# Binder design review: a TNase-like domain from Phenylobacterium

The surface of this TNase-like domain-containing protein from Phenylobacterium mixes acidic, basic and aromatic side chains, many of them on loops. A binder has to cover nonpolar groups without burying unpaired charges or forcing like charges together.

Target sequence: MGPQLTRDISAAAPSPPPLAGAGRPIDGDTFALGAARIRLWGIDAPEADTRLGRDATRLMATVLAQGPVSCEDTGGRSHDRIVARCDDASGRDLAERMVAAGLAVDWPKFSRGRYAAAEAQARRAGLGVHAPSPDEAFPAG

The starting design is a 64-residue minibinder with three helices and no reliably predicted position on the target.

Starting sequence: DDIDEDKRRYRREIRRLVREYVAAGKSLREALRLAKEAMGSRDTVWFRYRFRRAFERERARRAA

Folding the sequences together gives this model.
């Protein structure tokens, strides 16, 4: 309660509260956290109206059901969404989980390759977007 | 809003190439090879999925 209190408050905008709590899935790279919509930083998920996009939404739902998440606002915005890096209830990087399952890809322009190792592992395992597409398979007859 | 702009630019380029290659009578297989080289694919499987869907839609539109 020093003599500097009022000046410090006046000189700096209040920081937003920490983004933490129970998440509700929206799609493979977006979820609701209270009144906020969170877009995961550094990755890109398949479109929600595709089979792989629906799989990504289901994984998001599974991870969010395991407990509260904790997000760091990057300062970035995407429409009405806060672009954030988030840890799941176990302290694991949520975006990394999505990439490791093959249900999102690293986006190096923004991530500077942060998820490249997880993506390489998913590719070697043929998971999700790295599996042969039924639409690209040759017909049997 | 860099993410949104990058996604819009990516989608516009796919649509541009699709229209070009459909108008030129390219097969899907040939069009995919040309487009991948032109764009420098960021996600080969995901790129192929988006391009194929757009190509098939454009071909259907022209046939109607």
């Amino acid at each position: 309660m020093g003599p500097q209190l009022t000046r410090d408050i006046s000189a700096a905008a209040p920081s937003p509260p920490p983004l933490a709590g129970a998440g509700r899935p929206i799609d493979g790279d977006t979820f609701a956290l209270g009144a906020a919509r969170i877009r995961l930083w550094g990755i890109d998920a398949p479109e929600a109206d595709t089979r792989l996009g629906r799989d990504a939404t289901r994984l998001m739902a599974t991870v969010l059901a395991q407990g509260p998440v904790s997000c760091e606002d990057t300062g970035g915005r995407s429409h009405d969404r806060i672009v954030a890096r988030c840890d799941d209830a176990s302290g694991r990087d949520l975006a990394e989980r999505m990439v490791a399952a093959g249900l999102a890809v690293d986006w190096p322009k923004f991530s500077r390759g942060r998820y490249a190792a997880a993506e390489a592992q998913a590719r070697r395992a043929g998971l999700g977007v790295h599996a042969p597409s039924p639409d690209e398979a040759f017909p049997a007859g | 809003d860099d993410i949104d702009e990058d996604k819009r630019r990516y989608r516009r380029e796919i649509r541009r190439l699709v229209r070009e290659y459909v108008a030129a009578g390219k097969s899907l297989r040939e069009a995919l090879r040309l487009a991948k080289e032109a764009m420098g694919s960021r996600d080969t499987v995901w790129f192929r999925y988006r391009f194929r869907r757009a190509f098939e839609r454009e071909r259907a539109r022209r046939a109607a």

All structures and shifts in binding described here are computed, not measured. Each step makes its changes to the binder, beginning from the best design so far.

## Step 1. Positions 4, 42 and 45

Serine in place of Asp4 (helix 1), leucine in place of Arg42 (a loop) and phenylalanine in place of Val45 (helix 3) are together predicted to weaken binding. Neither design docks convincingly, so contacts cannot explain the difference. The starting design stays.

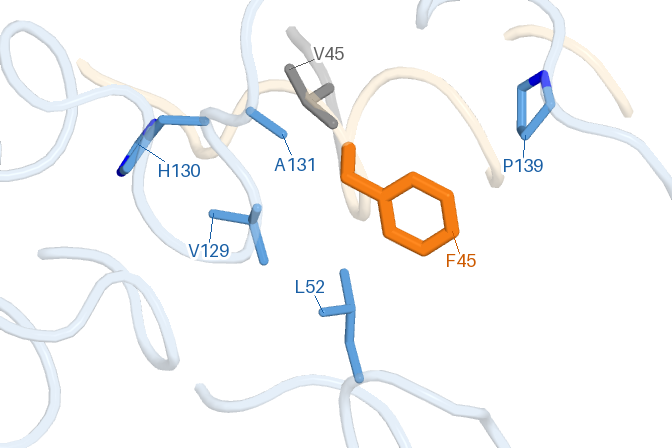
Phenylalanine in place of Val45, with the old side chain gray, the new one orange and target residues, including Val129, His130 and Ala131, blue. Here and below, any dashes link polar atoms that lie close in one sampled model; the description keeps to bonds found in a majority of the models.

## Step 2. Position 6

With glutamate in place of Asp6 in helix 1, predicted affinity rises. The binder now has a defined position, with Glu6 lying against target Trp107, Lys109 and Phe110 and forming a salt bridge to the lysine. The extra methylene probably supplies reach and packing surface that aspartate lacks. Glu6 is kept.

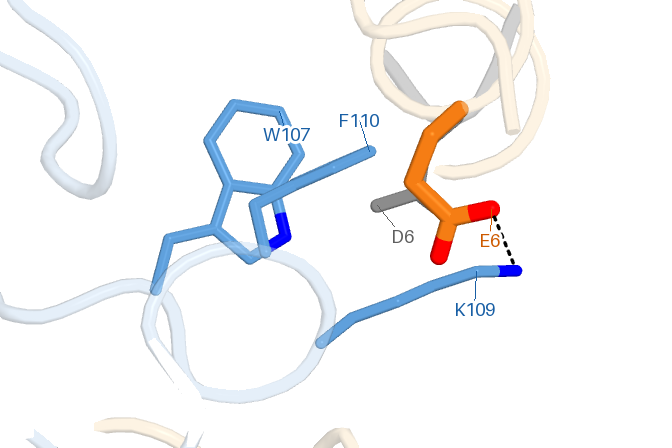
Glutamate in place of Asp6, with target Trp107, Lys109 and Phe110.

## Step 3. Position 28

Glutamate in place of Leu28 in helix 2 brings a predicted loss. Leucine only grazes target Asp135, yet the variant cannot be placed reliably. Repulsion between the acids or poorer packing within the binder could be responsible. Leu28 stays.

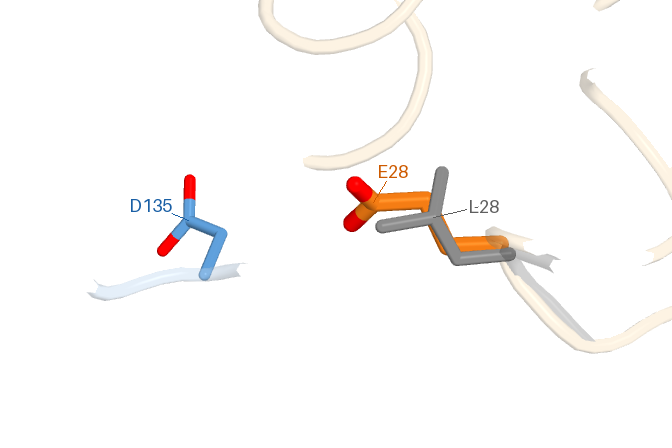
Glutamate in place of Leu28, overlaid on the earlier design's pose, with target Asp135.

## Step 4. Positions 4 and 11

Glutamate in place of Asp4 and histidine in place of Arg11, both in helix 1, give weaker predicted binding. Asp4 hydrogen-bonds to target Ser78 and the backbone of His79, and Arg11 pairs with target Glu47. After the changes, docking is uncertain. Glutamate may be too long for that loop, but the two effects cannot be separated. Neither change is kept.

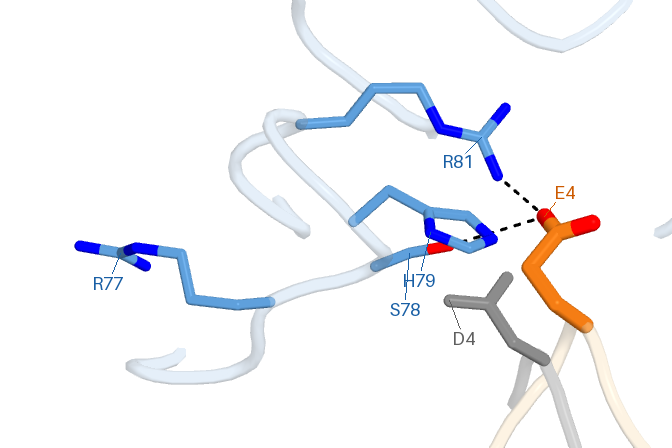
Glutamate in place of Asp4, with target Arg77, Ser78, His79 and Arg81.

## Step 5. Position 2

A variant with tryptophan in place of Asp2 is predicted to bind more weakly. The aspartate, at the start of helix 1, just brushes target Phe110. The large ring leaves the binder without a dependable placement, for reasons the contacts do not reveal. Asp2 remains.

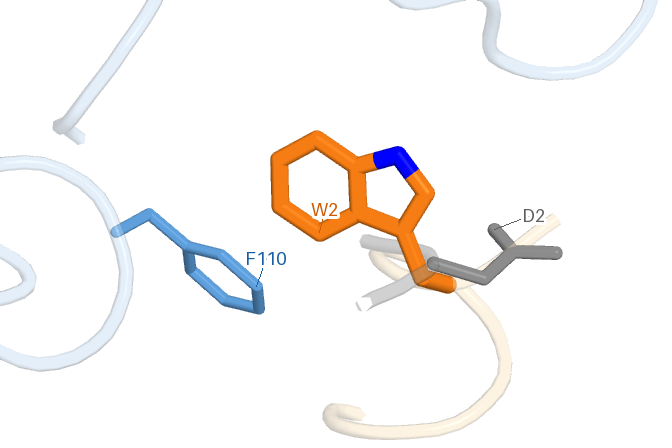
Tryptophan in place of Asp2, with target Phe110.

## Step 6. Positions 45 and 50

Serine in place of Val45 and tryptophan in place of Arg50, both in helix 3, are predicted to strengthen binding. Where valine makes only glancing contacts, the serine hydrogen-bonds to target Glu119 and Arg123. Trp50 gives up arginine's salt bridge to target Glu47, but rests against Glu47 and Asp44 and hydrogen-bonds to the latter.

Binder Arg53 takes over the pairing with Glu47, while binder Asp1 loses a salt bridge to target Lys109. The new hydrogen bonds plausibly contribute, though neither change can be credited alone. Both carry forward.

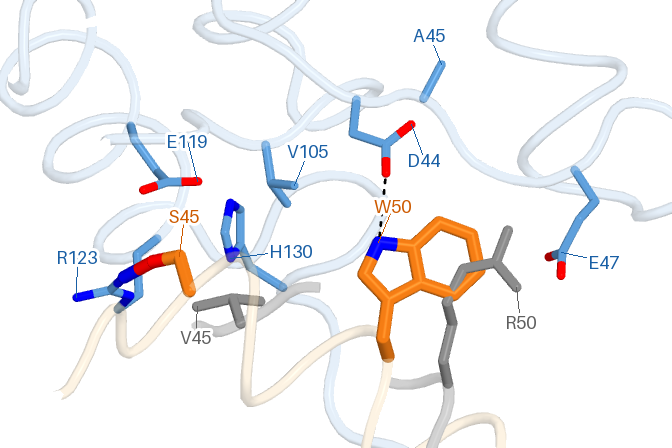
Serine in place of Val45 and tryptophan in place of Arg50, with target residues including Asp44, Glu47, Glu119 and Arg123.

## Step 7. Position 45

Lysine in place of Ser45 causes a large predicted loss. Serine's hydrogen bonds to target Glu119 and Arg123 give way to an uncertain placement of the whole binder. A long, positive side chain probably fits poorly beside that arginine. Ser45 stays.

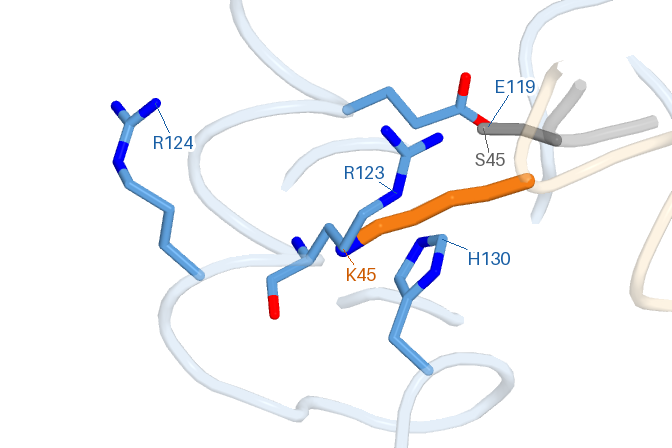
Lysine in place of Ser45, overlaid on the earlier design's pose, with target Glu119, Arg123, Arg124 and His130.

## Step 8. Position 42

Predicted binding is stronger with glutamate in place of Arg42. Neither side chain at this loop position makes lasting contact with the target. The effect may be indirect, perhaps through less repulsion within the arginine-rich binder. Glu42 is kept.

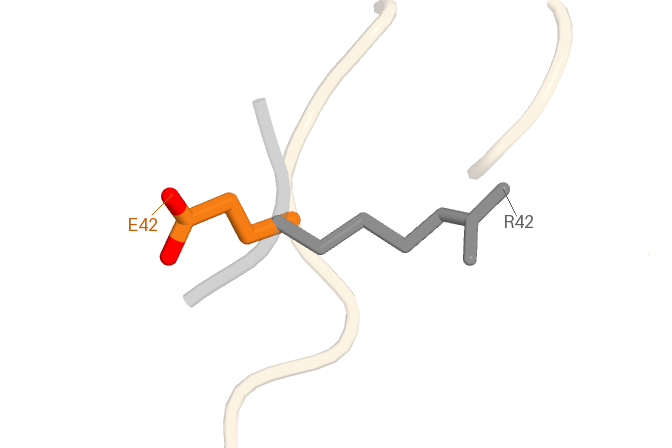
Glutamate in place of Arg42, with no target residue near enough to draw.

## Step 9. Positions 4, 29 and 50

With leucine in place of Asp4, tyrosine in place of Arg29 (helix 2) and glutamine in place of Trp50, predicted affinity falls. Leucine loses the hydrogen bonds to target Ser78 and His79 and a salt bridge to Arg81. Tyrosine loses arginine's hold on the backbone of target Glu136. Glutamine still hydrogen-bonds to target Asp44 but lacks the ring's packing.

Any of these losses could matter, and new contacts from binder Asp1 and Asp2 apparently do not compensate. All three changes are dropped.

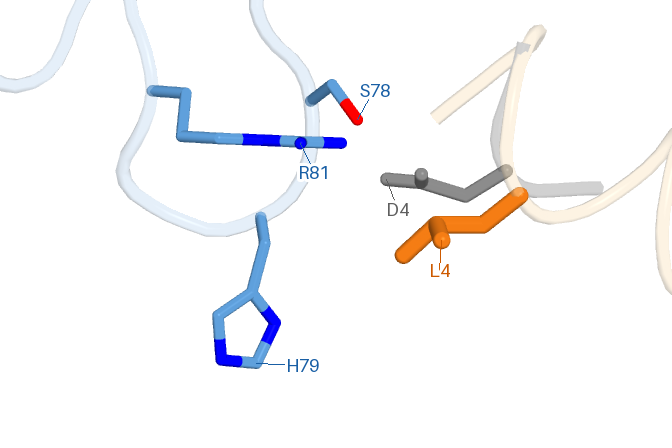
Leucine in place of Asp4, with target Ser78, His79 and Arg81.

## Step 10. Positions 3 and 43

Methionine in place of Ile3 (helix 1) and tyrosine in place of Asp43 (a loop) are predicted to weaken binding. Methionine trades target Ser78 for Val83 while retaining Arg39, Trp107 and Phe110. Position 43 has no consistent target partner before or after.

Binder Thr44 gains contact with target Pro108, but Asp4 and Trp50 lose some of theirs, and binder Glu56 approaches the like-charged target Asp135. These wider shifts may explain the result. The pair is set aside.

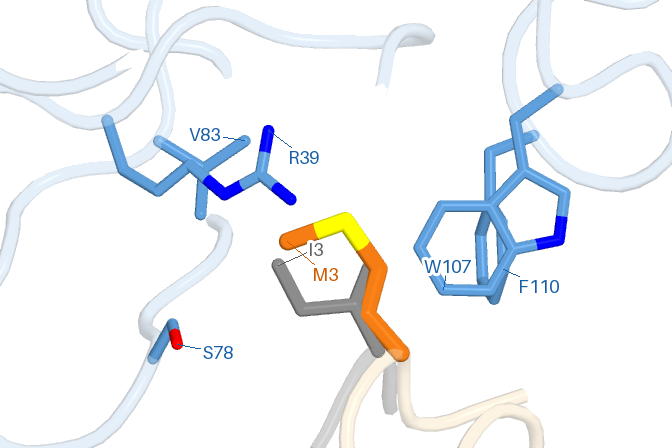
Methionine in place of Ile3, with target Arg39, Ser78, Val83, Trp107 and Phe110.

## Step 11. Positions 6 and 8

Lysine in place of Glu6 and valine in place of Arg8, both in helix 1, produce a predicted loss. Lys6 only skims target Phe110, forfeiting glutamate's packing and its salt bridge to target Lys109. Val8 loses a faint contact with target His79. Binder Ile3 also leaves target Arg39, while binder Glu56 gains a hydrogen bond to target Ser133. The charge reversal is a plausible cause, though it is not tested alone. Neither change is retained.

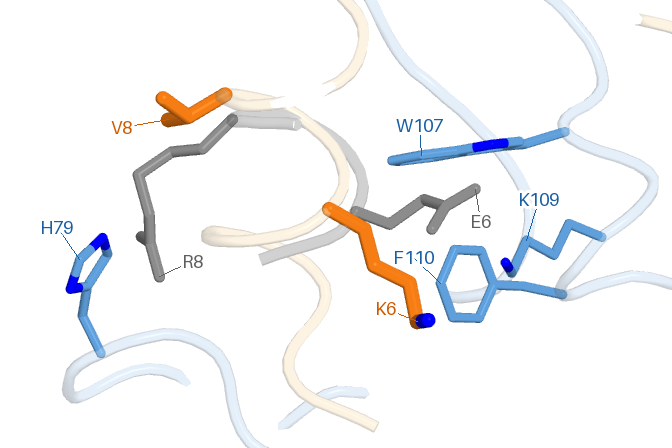
Lysine in place of Glu6 and valine in place of Arg8, with target His79, Trp107, Lys109 and Phe110.

## Step 12. Positions 3, 11 and 20

With methionine in place of Ile3, leucine in place of Arg11 and arginine in place of Glu20, all in helix 1, the design is predicted to bind more tightly. The flexible methionine again reaches target Val83 alongside Arg39, Trp107 and Phe110. Leu11 sheds a marginal contact with target Glu47, and position 20 stays off the interface.

Methionine also features in the predicted loss of step 10, so the accompanying changes seem to matter and its own contribution is unresolved. All three carry forward.

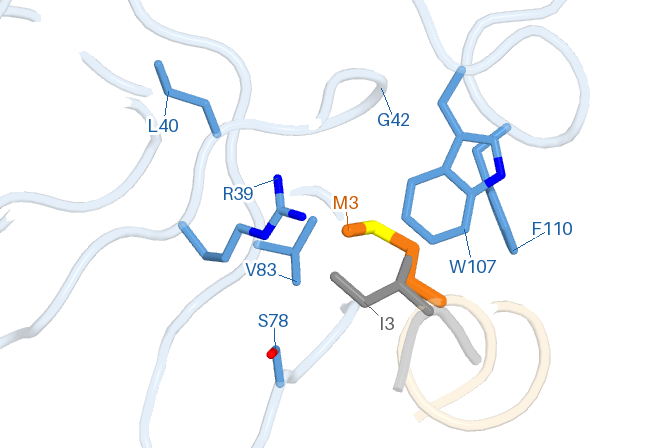
Methionine in place of Ile3, with target residues including Arg39, Val83, Trp107 and Phe110.

## Step 13. Positions 10 and 36

Glutamine in place of Tyr10 (helix 1) and arginine in place of Lys36 (helix 2) yield a predicted gain. Neither position engages the target consistently in either design, so the contacts offer no explanation. Both changes are kept.

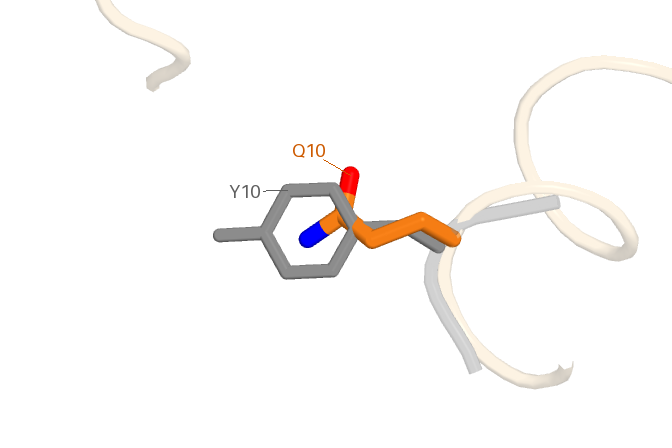
Glutamine in place of Tyr10, with no target residue near enough to draw.

## Step 14. Position 49

Tryptophan in place of Tyr49 in helix 3 leaves predicted binding about the same. Both rings lie against target Pro46 and Val129. Tryptophan also reaches target Leu52, and binder Arg52 picks up contacts with target Ala131 and Ser133. Tyrosine seems to cover this nonpolar patch adequately already, and it stays.

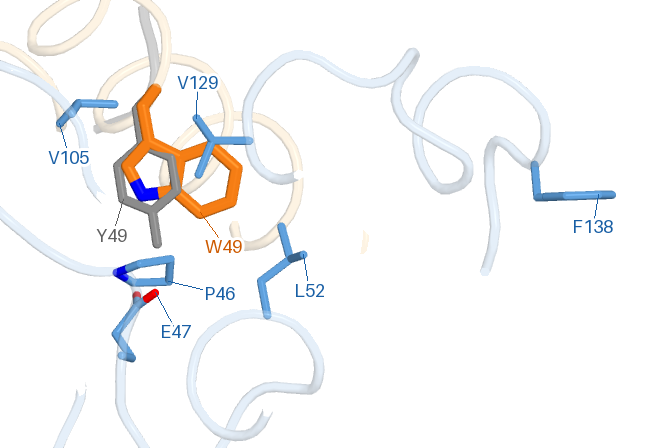
Tryptophan in place of Tyr49, with target residues including Pro46, Leu52 and Val129.

## Step 15. Position 4

Leucine in place of Asp4, now on its own, is predicted to weaken binding. It rests against target His79 but cannot reproduce aspartate's hydrogen bonds to Ser78 and the His79 backbone. This suggests that nonpolar contact is a poor substitute for hydrogen bonding at this target loop. Asp4 remains.

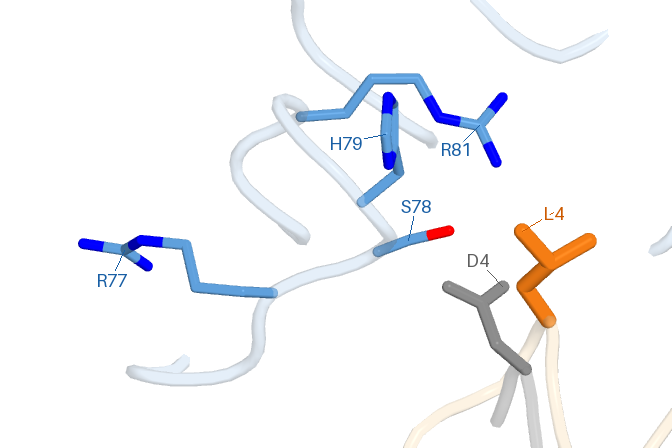
Leucine in place of Asp4, with target Arg77, Ser78, His79 and Arg81.

## Step 16. Position 7

With leucine in place of Lys7 in helix 1, predicted affinity falls sharply. Lysine lies along target Trp107 and Asp44 and forms a salt bridge with the acid. Leucine keeps only the tryptophan contact, which points to the charge pair as an important anchor. Lys7 stays.

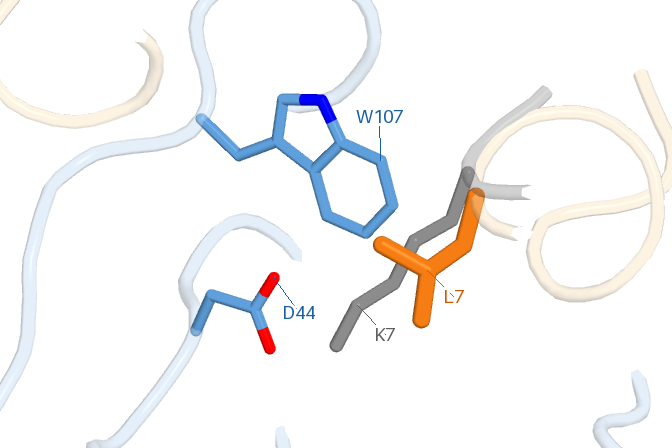
Leucine in place of Lys7, with target Asp44 and Trp107.

## Step 17. Positions 3 and 53

Tyrosine in place of Met3 and lysine in place of Arg53 (helix 3) make predicted binding weaker. Tyrosine retains methionine's partners and adds a hydrogen bond to the backbone of target Gly42, while lysine preserves the salt bridge to target Glu47. Binder Asp2 and Asp4 also gain contacts. Apart from binder Glu56 nearing target Asp135, little in the contacts accounts for the loss. Both changes are dropped.

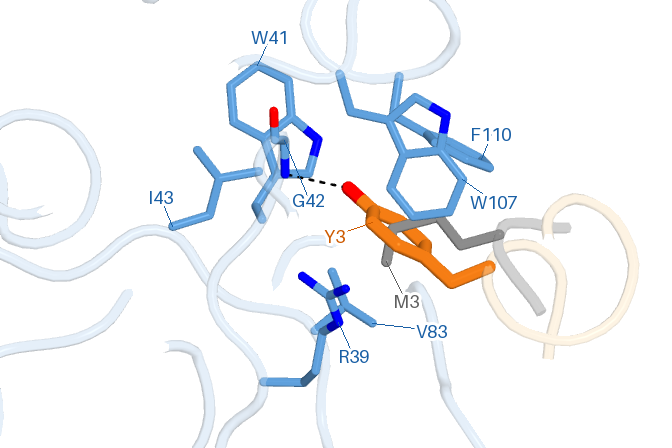
Tyrosine in place of Met3, with target residues including Arg39, Gly42, Val83, Trp107 and Phe110.

## Step 18. Position 1

With glutamate in place of Asp1, predicted affinity is essentially unchanged. Aspartate hydrogen-bonds to the backbone of target Arg77 and Ser78, whereas glutamate merely brushes target Phe110. Bonds at a presumably mobile chain end may be worth little. Asp1 is retained.

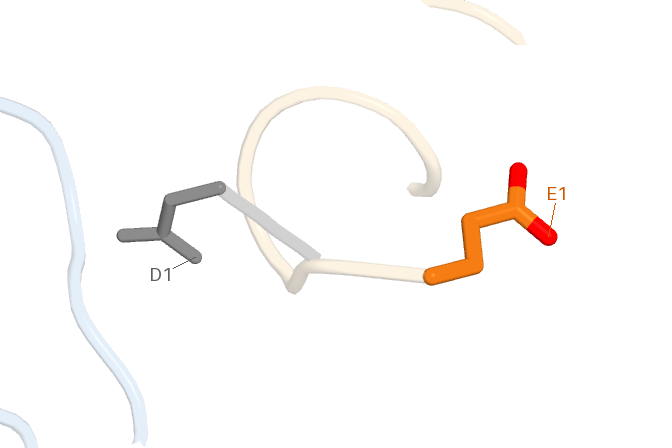
Glutamate in place of Asp1, with the old binder overlaid on the new pose and no target residue near enough to draw.

## Step 19. Position 46

Methionine in place of Trp46 in helix 3 is predicted to weaken binding greatly. Both side chains contact target Val105 and Trp107, but only tryptophan also covers and hydrogen-bonds to Asp44. The binder shifts, separating its Asp4 from the backbone of target His79 and its Trp50 from target Glu47. Target Lys109 gains a salt bridge with binder Glu6 but also faces the like charge of binder Arg9.

The rigid indole, with its hydrogen-bond donor, probably helps set the binder's orientation. Trp46 stays.

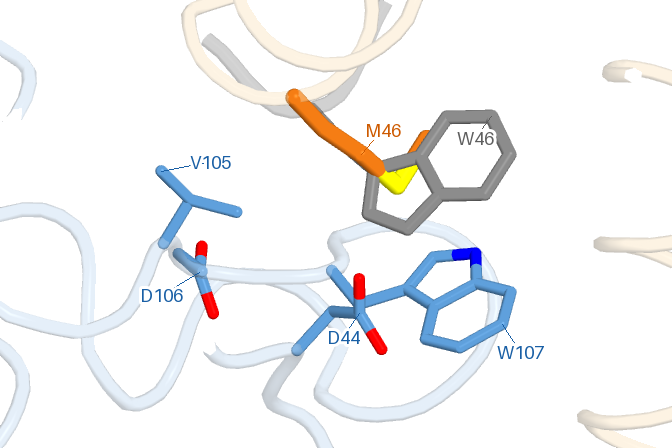
Methionine in place of Trp46, with target Asp44, Val105, Asp106 and Trp107.

## What this target wants from a binder

The best design overall comes from step 13. It has a confidently modelled interface and is predicted to bind far more tightly than the start. Its new residues are Met3, Glu6, Gln10, Leu11, Arg20, Arg36, Glu42, Ser45 and Trp50.

Final sequence: DDMDEEKRRQLREIRRLVRRYVAAGKSLREALRLAREAMGSEDTSWFRYWFRRAFERERARRAA

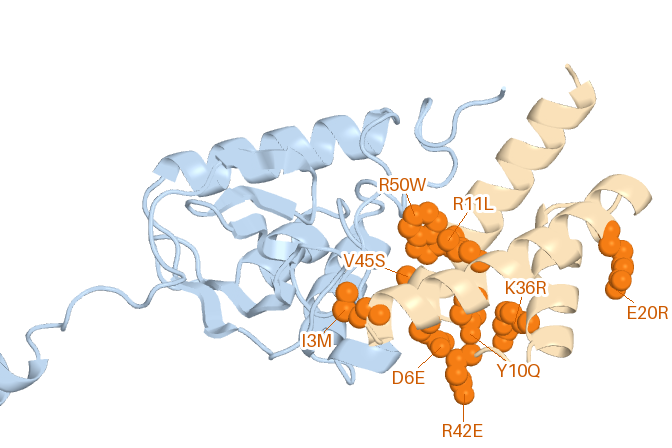
The whole final complex, with the target pale blue, the binder pale orange and side chains that differ from the start as orange spheres.

The predictions favor an interface built by helices 1 and 3 around target Asp44 and Trp107, using side chains that combine packing surface with a polar group. Binder Lys7 supplies the salt bridge to Asp44, while Trp46 and Trp50 supply rings that hydrogen-bond to it. Single changes support Lys7 and Trp46 strongly, whereas the evidence for Trp50 comes only from combinations.

Around that core, they favor a short acid at position 4 for target Ser78 and His79, a longer acid at 6 beside target Lys109 and Phe110, and a small hydroxyl-bearing residue at 45 for target Glu119 and Arg123. Either tyrosine or tryptophan serves at 49. The final model also has a nonpolar side chain at 3 and arginines at 53 and 57 paired with target Glu47, though none is tested alone.

The changes to avoid, by these predictions, are above all leucine at 7, lysine at 45 and methionine at 46, followed by leucine at 4, tryptophan at 2 and glutamate at 28. Extra contacts do not reliably raise predicted affinity, while changes away from the interface sometimes do. The predictions therefore favor preserving the polar anchors and leaving room to vary the rest of the binder.